Interviewer: The target is acyl carrier protein from an unclassified Bradyrhizobium: MASTFEQVADILADHCSTPRAQIKPESHILDDLAIDSLDFLDSAYALDKHFGVRLPMERFANDDLWEVAKVSAAIDELLAAKGRAAN

The starting binder is a nanobody: QVQLQESGGGLVQAGGSLRLSCAASGRTSSIDAVGWFRQAPGKEREFVAAIRLSDGYANYADSVKGRFTISRDNAKNTVYLQMNSLKPEDTAVYYCAAVAENERGLFLIYWGQGTQVTVSS

Computed backbone of the complex, before any changes:
Amino acid sequence: MASTFEQVADILADHCSTPRAQIKPESHILDDLAIDSLDFLDSAYALDKHFGVRLPMERFANDDLWEVAKVSAAIDELLAAKGRAAN
Amino acid sequence: QVQLQESGGGLVQAGGSLRLSCAASGRTSSIDAVGWFRQAPGKEREFVAAIRLSDGYANYADSVKGRFTISRDNAKNTVYLQMNSLKPEDTAVYYCAAVAENERGLFLIYWGQGTQVTVSS
């Protein structure tokens, strides 16, 4: 079963020229992956849709969720919360 | 600081058309891209379309390709969504979103208040 990080990295690789193999948990989405503003919006939506969550986009500026690992952890948190609400 | 105001929503029969507007104010020169999202009651937010303001390059969700067109008028700081061949399943509150750079060059997303689109069969 692919980890949340691996799934996030696969999705982000569709939106940048960085080879998938070079995407690491510590990769910075803007600085290391060079995702532009349109791709940022599109990738945020792709993550929301793939995981069935709503990423709190304001946390990217305030909580420094620019690392792939931190985005992955935020998604895991949202999935856990959604699982409790659905049950 | 960016503020967005949606307009143009309303009630329309299936097969009809509507044009939504997203007017931006505040630090509008910092806006790099604008997108439209929609949310029906009890459903998750869905991407509709986005446009890069510098060159007009646009992306669309598969469900709206060929029916919806996103465009921009940079002089008016306004982005439009032309919705043709509307279907009842297009019924939702439509939100525009702007991707802007803050003073440190980091991206922020600003959301509008939403405009209701209702498509009757």
């Amino acid at each position: 079963m692919a980890s949340t990080f691996e799934q996030v990295a696969d999705i982000l690789a569709d939106h940048c020229s960085t080879p998938r193999a070079q995407i690491k948990p510590e990769s910075h989405i803007l600085d290391d992956l060079a995702i532009d503003s349109l791709d940022f919006l599109d990738s945020a939506y792709a993550l929301d849709k793939h995981f069935g969550v709503r990423l709190p986009m304001e946390r990217f500026a305030n909580d420094d969720l620019w690392e792939v690992a931190k985005v992955s952890a935020a998604i895991d948190e949202l999935l856990a919360a959604k699982g409790r609400a659905a049950n | 600081q960016v503020q967005l105001q949606e307009s143009g929503g309303g009630l329309v029969q299936a097969g009809g058309s509507l044009r939504l507007s997203c007017a931006a104010s505040g630090r509008t020169s910092s806006i790099d891209a604008v997108g439209w999202f929609r949310q029906a009651p009890g459903k998750e937010r869905e991407f509709v379309a986005a446009i890069r303001l510098s060159d007009g390059y646009a992306n669309y969700a598969d469900s709206v390709k060929g029916r919806f067109t996103i465009s921009r008028d940079n002089a008016k700081n306004t982005v439009y969504l032309q919705m043709n061949s509307l279907k009842p399943e297009d019924t939702a509150v439509y939100y525009c979103a702007a991707v802007a750079e803050n003073e440190r060059g980091l991206f922020l997303i600003y959301w509008g208040q939403g405009t209701q689109v209702t498509v009757s069969s």

Where do they meet?

Designer: The site is mostly helical. The target offers hydrophobic L30, L38, F40, L41 and Y45, bordered by acidic D36, D39 and D42. The binder covers it with CDR3, CDR2 and framework residues F37 and F47. Numbering runs sequentially along each chain, without an antibody scheme. All structures and outcomes here are computed predictions, untested by experiment.

Interviewer: What does F107I/I109V do?

Designer: Both edits are in CDR3. Binder F107 rests against target L30, D36, S37 and F40, and binder I109 against target F40, L41 and M57. Computed binding goes down from the start. The variant has no reliable placement, but smaller side chains may cover this hydrophobic patch less well.

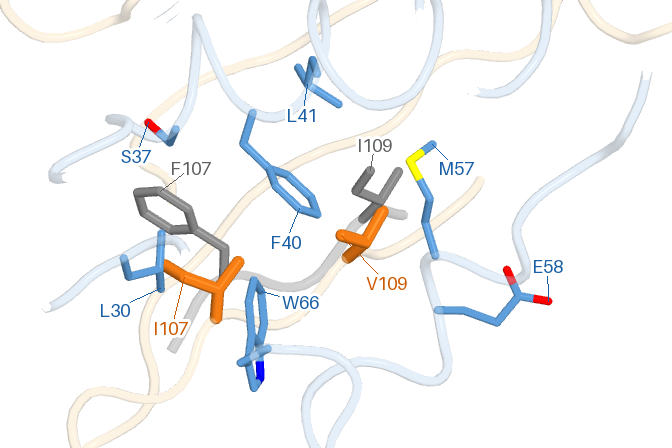
F107I/I109V near target L30, F40, L41 and M57, with old side chains gray, new ones orange and target residues blue. The close-ups each come from a single predicted structure, whose polar contacts are dashed; the discussion ignores those that don't recur across predictions.

Interviewer: And F107W/I109V?

Designer: This replaces the same residues on the same patch, and predicted binding stays about level with the start, which is retained. The pose is uncertain. Still, only position 107 differs from the previous variant, so alongside V109, tryptophan does better than isoleucine, perhaps through its broad ring.

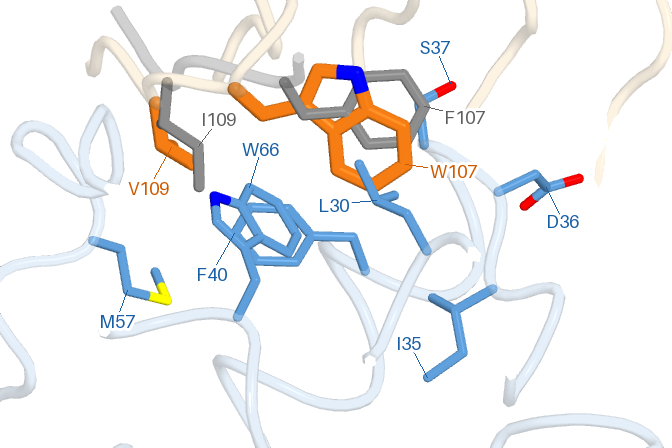
F107W/I109V with target L30, I35, F40 and M57.

Interviewer: What about E101R/R104L/L106R?

Designer: In the binder's CDR3, E101 has no steady partner, R104 grazes target A61, and L106 lies against target W66. Computed binding hardly changes, so the edits are dropped. Without a dependable structure, I cannot tell whether each is harmless or they offset one another.

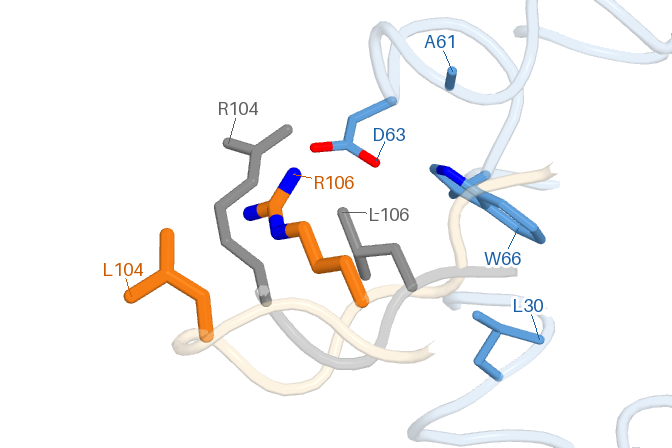
L106R and R104L with target L30, A61, D63 and W66.

Interviewer: How does G35S/R52S fare?

Designer: Binder G35, in CDR1, just reaches target L41. Binder R52, in CDR2, forms a salt bridge with target D36 and leans on target L38. The predicted effect is negative. The new contacts are unclear, though losing a positive charge beside an acidic surface is a plausible cost.

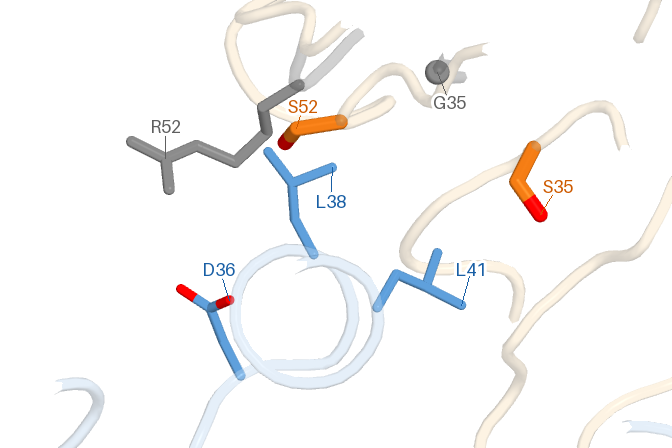
R52S and G35S with target D36, L38 and L41.

Interviewer: What happens with R52L/F107Y?

Designer: It replaces that same arginine, along with the binder ring beside target L30 and F40. The variant is predicted to bind more weakly than the start, with no settled pose. Leucine cannot form a salt bridge, and tyrosine adds a hydroxyl that may lack a partner. Either could matter.

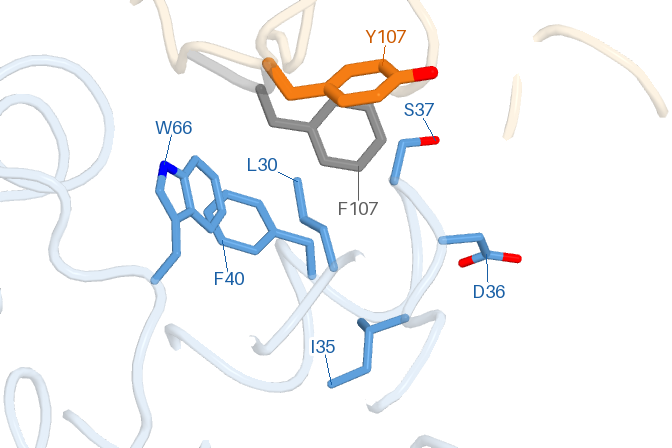
F107Y laid onto the earlier design's pose, with target L30, D36, S37 and F40.

Interviewer: And D32K/G35D?

Designer: In CDR1, binder D32 sits against target S37, while binder G35 skims target L41. Computed binding falls, so the start remains the best design so far. The geometry is unresolved, but a carboxylate beside the target's leucine could be costly to shield from water.

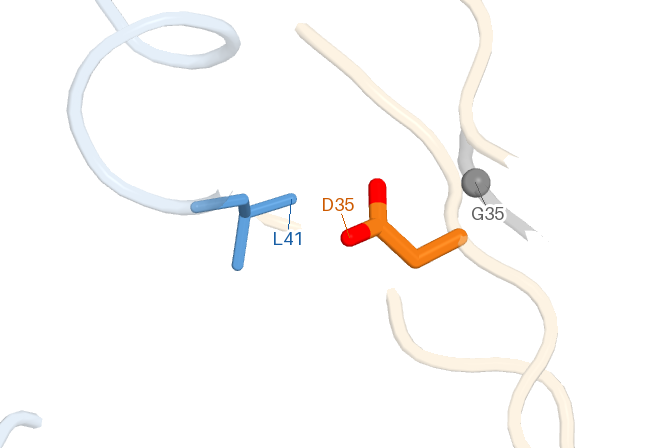
G35D beside target L41.

Interviewer: What does Y57G/F107W give?

Designer: Binder Y57, in CDR2, lies on target L38, and binder F107 on the target patch around L30 and F40. The predicted effect is positive, making this the best design so far. Binder W107 keeps the phenylalanine's partners and adds target I35, while G57 only brushes target L38. The larger ring may fill the patch better, though removing the tyrosine could also help. Both edits carry forward.

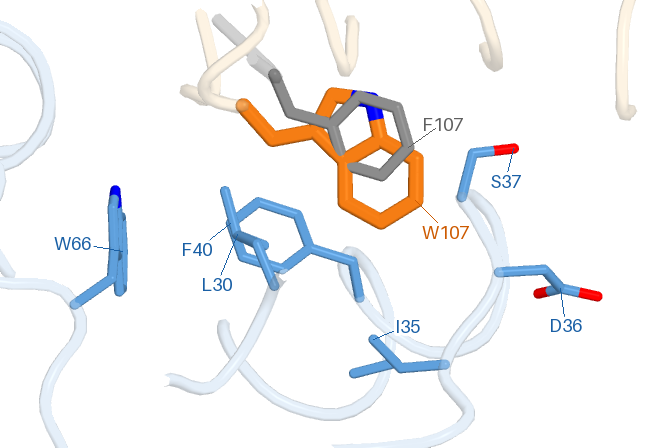
F107W with target L30, I35, D36, S37 and F40.

Interviewer: From there, what about G35V/N102M?

Designer: Binder G35 lightly contacts target L41, and N102, in CDR3, hydrogen-bonds to the backbone of target A61. Computed binding goes down sharply. No trustworthy pose emerges, but valine may crowd a space that suits glycine, and methionine cannot reproduce the amide's hydrogen bond.

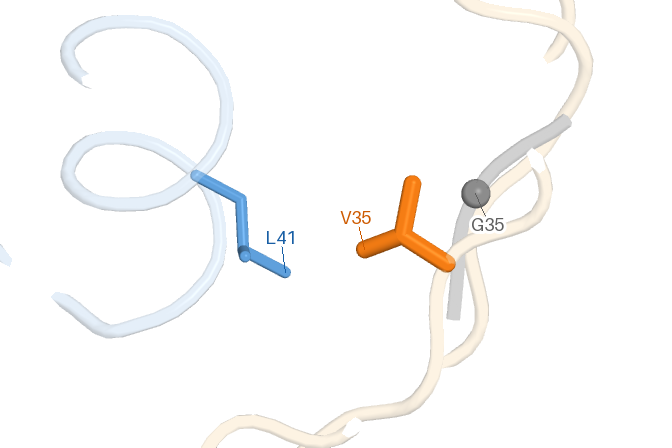
G35V beside target L41.

Interviewer: And V99A/R104H/L108K?

Designer: In this design's CDR3, V99 contacts target F40 and L41, R104 hydrogen-bonds to the target backbone at A61 and N62, and L108 meets target M57 and A61. Binding is predicted to be weaker. With the placement uncertain, I can only suggest that the edits thin the hydrophobic packing and shorten the reach to that backbone.

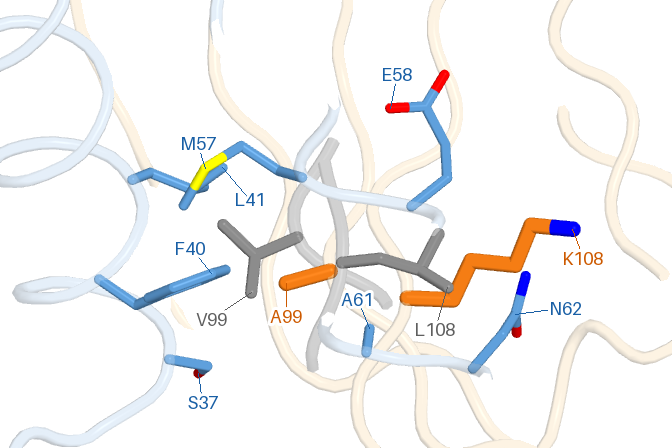
L108K and V99A with target F40, L41, M57 and A61.

Interviewer: What comes of G57Y/N102T/W107P?

Designer: Binder G57 is just within reach of target L38, binder N102 bonds to the backbone of target A61, and binder W107 covers the target's L30 patch. The predicted effect is strongly negative, and the pose is unresolved. Proline removes the aromatic surface and constrains the loop, a likely cost that cannot be separated from the other edits.

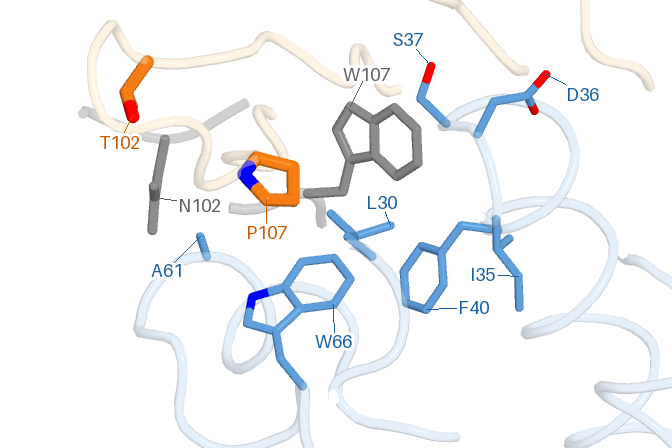
W107P and N102T with target L30, I35, F40 and A61.

Interviewer: How about D32G/I51V/E101L?

Designer: Binder D32 now only grazes target S37, I51 in CDR2 grazes target L38, and binder E101 has no lasting contact. This variant is predicted to bind much more tightly and becomes the best design so far.

The new residues touch the target as little as the old ones, but the pose shifts. Binder A33 gains target L38, binder F37 trades target Y45 for M57, and binder V99 loses target F40. Target R54 now meets binder E44 and is no longer near the like charge of binder R45. Trimming side chains and removing negative charge may let the nanobody settle better on an acidic site, though no single edit can take the credit.

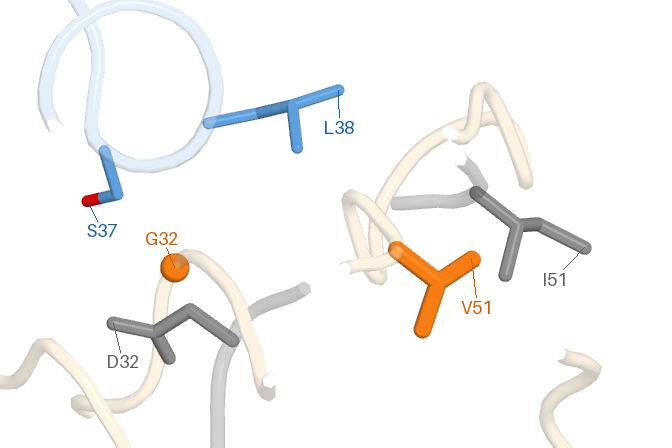
D32G and I51V with target S37 and L38.

Interviewer: What does V51I/W107F do to that design?

Designer: Binder V51 brushes target L38, while binder W107 rests on target L30 and makes a backbone hydrogen bond to target W66. Computed binding drops steeply. Binder I51 stays marginal, and F107 contacts target L30, D36, S37, F40 and W66. Elsewhere some contacts form, but binder I109 loses its backbone hydrogen bond with target F60, and binder E46 leaves target R54. The reversions may seat the binder less well, even though the smaller ring has plenty of neighbours.

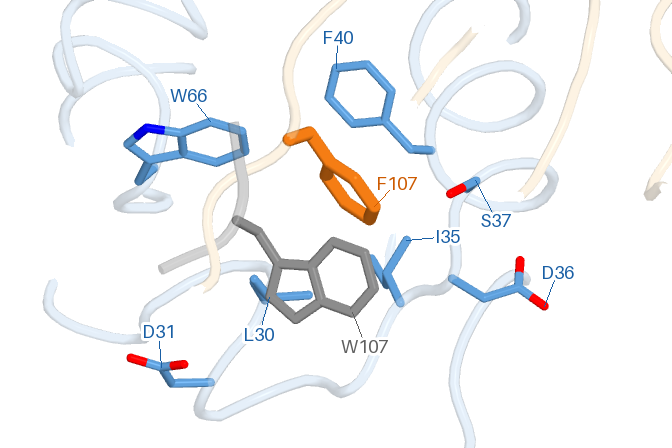
W107F with target L30, D36, S37, F40 and W66.

Interviewer: And A58F/N59K/I109Y?

Designer: In CDR2, A58 skims target L38 and N59 lies against target D42. Binder I109 contacts target F60 and W66, with that backbone bond to F60. The variant is predicted to bind far more weakly. Binder F58 remains peripheral, and K59 gains salt bridges to target D39 and D42. However, the pose shifts: binder Y109 lies on target L41, A44 and M57, and binder E44 and E46 lose target R54. The new salt bridges apparently cannot repay that rearrangement.

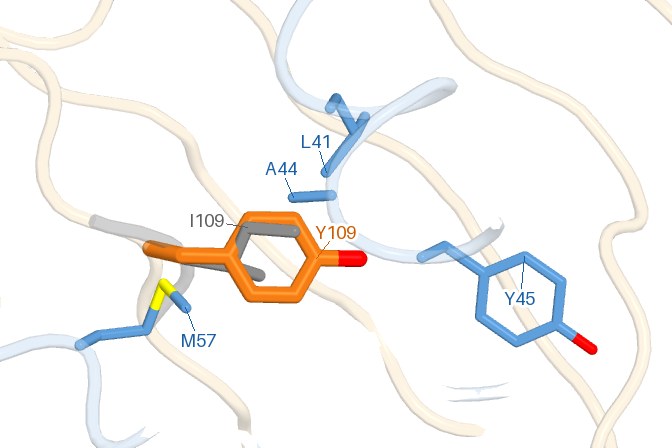
I109Y, with the old binder laid onto the new pose, near target L41, A44, Y45 and M57.

Interviewer: What about G32Q/R52K?

Designer: Binder G32 lightly touches target S37, and binder R52 now bridges target D36 and D39 while lying along L38. The predicted effect is large and negative, with no reliable structure. Lysine keeps the charge but may not span both carboxylates as arginine does, and glutamine may crowd CDR1.

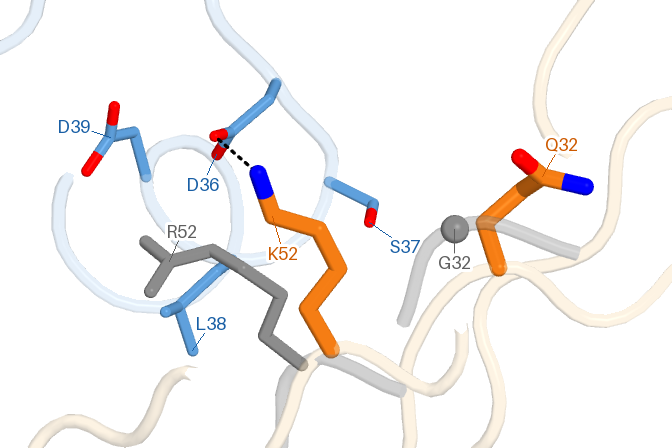
R52K and G32Q with target D36, S37, L38 and D39.

Interviewer: How does G57Y/V99L compare?

Designer: Binder G57 has slight contact with target L38, and binder V99 sits on target S37 and L41. Computed binding goes far down. Binder Y57 rests on target L38 again, and L99 exchanges target L41 for F40. Despite some gains elsewhere, binder R52 loses its bridge to target D39, and W107 its backbone bond to target W66. The added bulk may displace these neighbours.

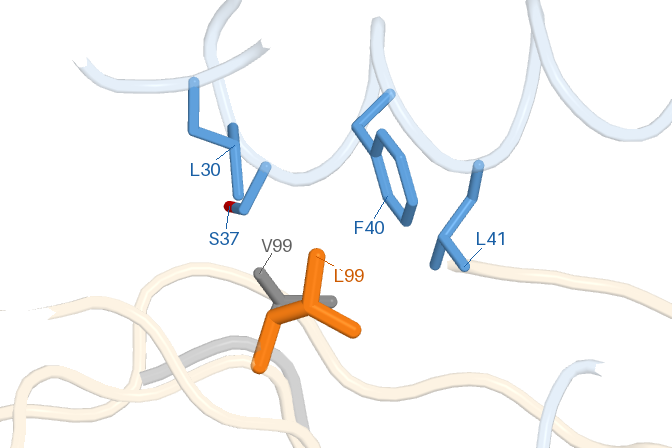
V99L with target L30, S37, F40 and L41.

Interviewer: And V34T/R104L?

Designer: Neither V34 in CDR1 nor R104 in CDR3 has a steady target partner at this stage. The variant is predicted to bind more tightly and becomes the best design so far. The new residues make no steady contact either. Binder L108 even loses target A61 and N62, and binder I109 its backbone bond with target F60, so the contacts do not explain the gain.

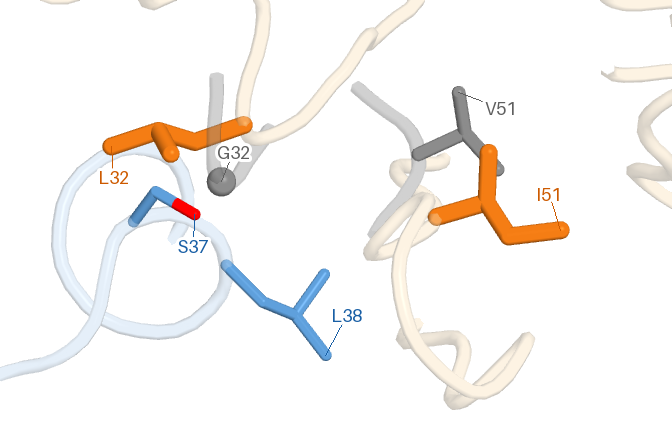
G32L and V51I with target S37 and L38.

Interviewer: Before that pair is carried forward, take G32L/V51I, which comes just ahead of it and starts from the same design, still carrying V34 and R104. What does it do?

Designer: Binder G32 and V51 only graze target S37 and L38, respectively. Predicted binding is much weaker than for that parent, and the pose is uncertain. Both edits add bulk, which may obstruct a close approach to this helix. They are dropped, and V34T/R104L carries forward.

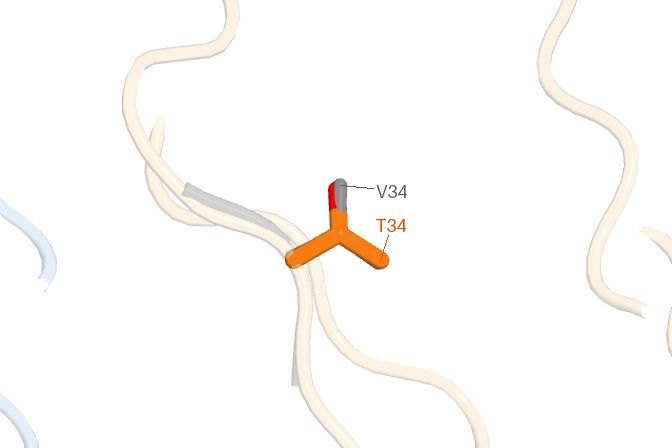
V34T, with no target residue close enough to be drawn.

Interviewer: What does N59Q/V99L do from there?

Designer: Binder N59 hydrogen-bonds to target D42, and binder V99 contacts target S37 and L41. The predicted effect is strongly negative. Binder Q59 still touches target D42 but loses the bond, while L99 meets target L30, S37, F40 and W66. The CDR1 backbone gains hydrogen bonds to target S37, yet binder R52 loses target D39, F37 loses target L41, and I109 loses target F40. Longer side chains again seem to disturb the surrounding fit.

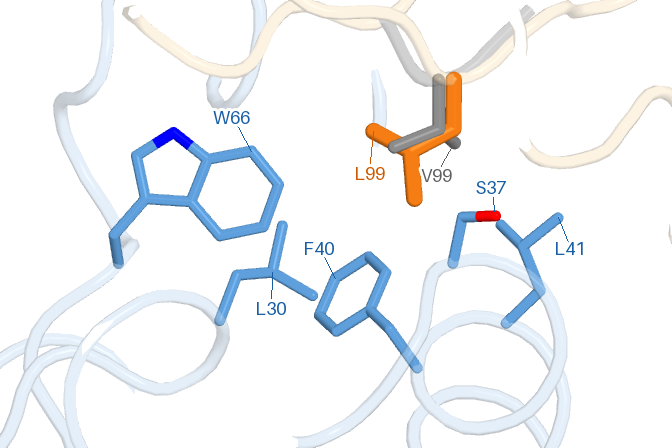
V99L with target L30, S37, F40, L41 and W66.

Interviewer: And W107D/I109T?

Designer: Binder W107 lies against target L30 and W66, with a hydrogen bond to target D31 and a backbone bond to W66. Binder I109 meets target F40, F60 and W66. Computed binding falls a long way, leaving no dependable pose. Small polar residues probably cover this hydrophobic surface poorly, and aspartate may repel target D31.

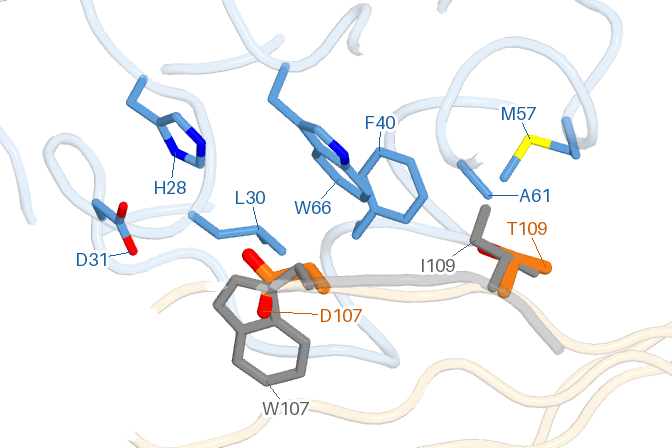
W107D and I109T with target L30, D31, F40 and W66.

Interviewer: Which design is best overall?

Designer: The one carrying D32G/V34T/I51V/Y57G/E101L/R104L/F107W. It is predicted to bind far more tightly than the start, with a confidently modelled interface.

Its sequence is: QVQLQESGGGLVQAGGSLRLSCAASGRTSSIGATGWFRQAPGKEREFVAAVRLSDGGANYADSVKGRFTISRDNAKNTVYLQMNSLKPEDTAVYYCAAVALNELGLWLIYWGQGTQVTVSS

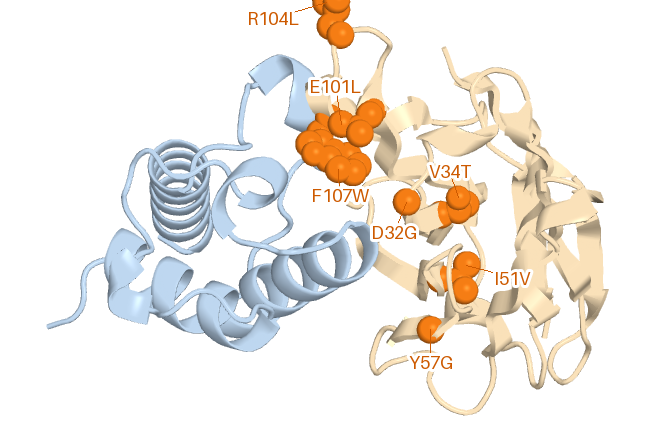
The whole final complex, with the target pale blue, the binder pale orange and side chains that differ from the start as orange spheres.

Interviewer: What does this target want from a binder?

Designer: The predictions favor a hydrophobic CDR3 of the appropriate size: tryptophan at 107 against target L30 and W66, isoleucine at 109 among target F40, F60 and W66, and compact valine at 99 over target S37 and L41. Binder framework residues F37, F47 and W111 extend that surface across target L41, Y45 and M57.

Around it, they favor matched polar partners. Binder R52 pairs with target D36 and D39, binder N59 with target D42, binder E46 with target R54, and binder D62 with target K49. Near the target helix running through S37, L38 and L41, they favor small binder residues, with glycine at 32, 35 and 57 and valine at 51.

Because the edits come in groups, these preferences are inferences. The predictions argue against adding bulk at those small positions, resizing V99, replacing R52 even with lysine, or putting small polar residues at binder positions 107 and 109.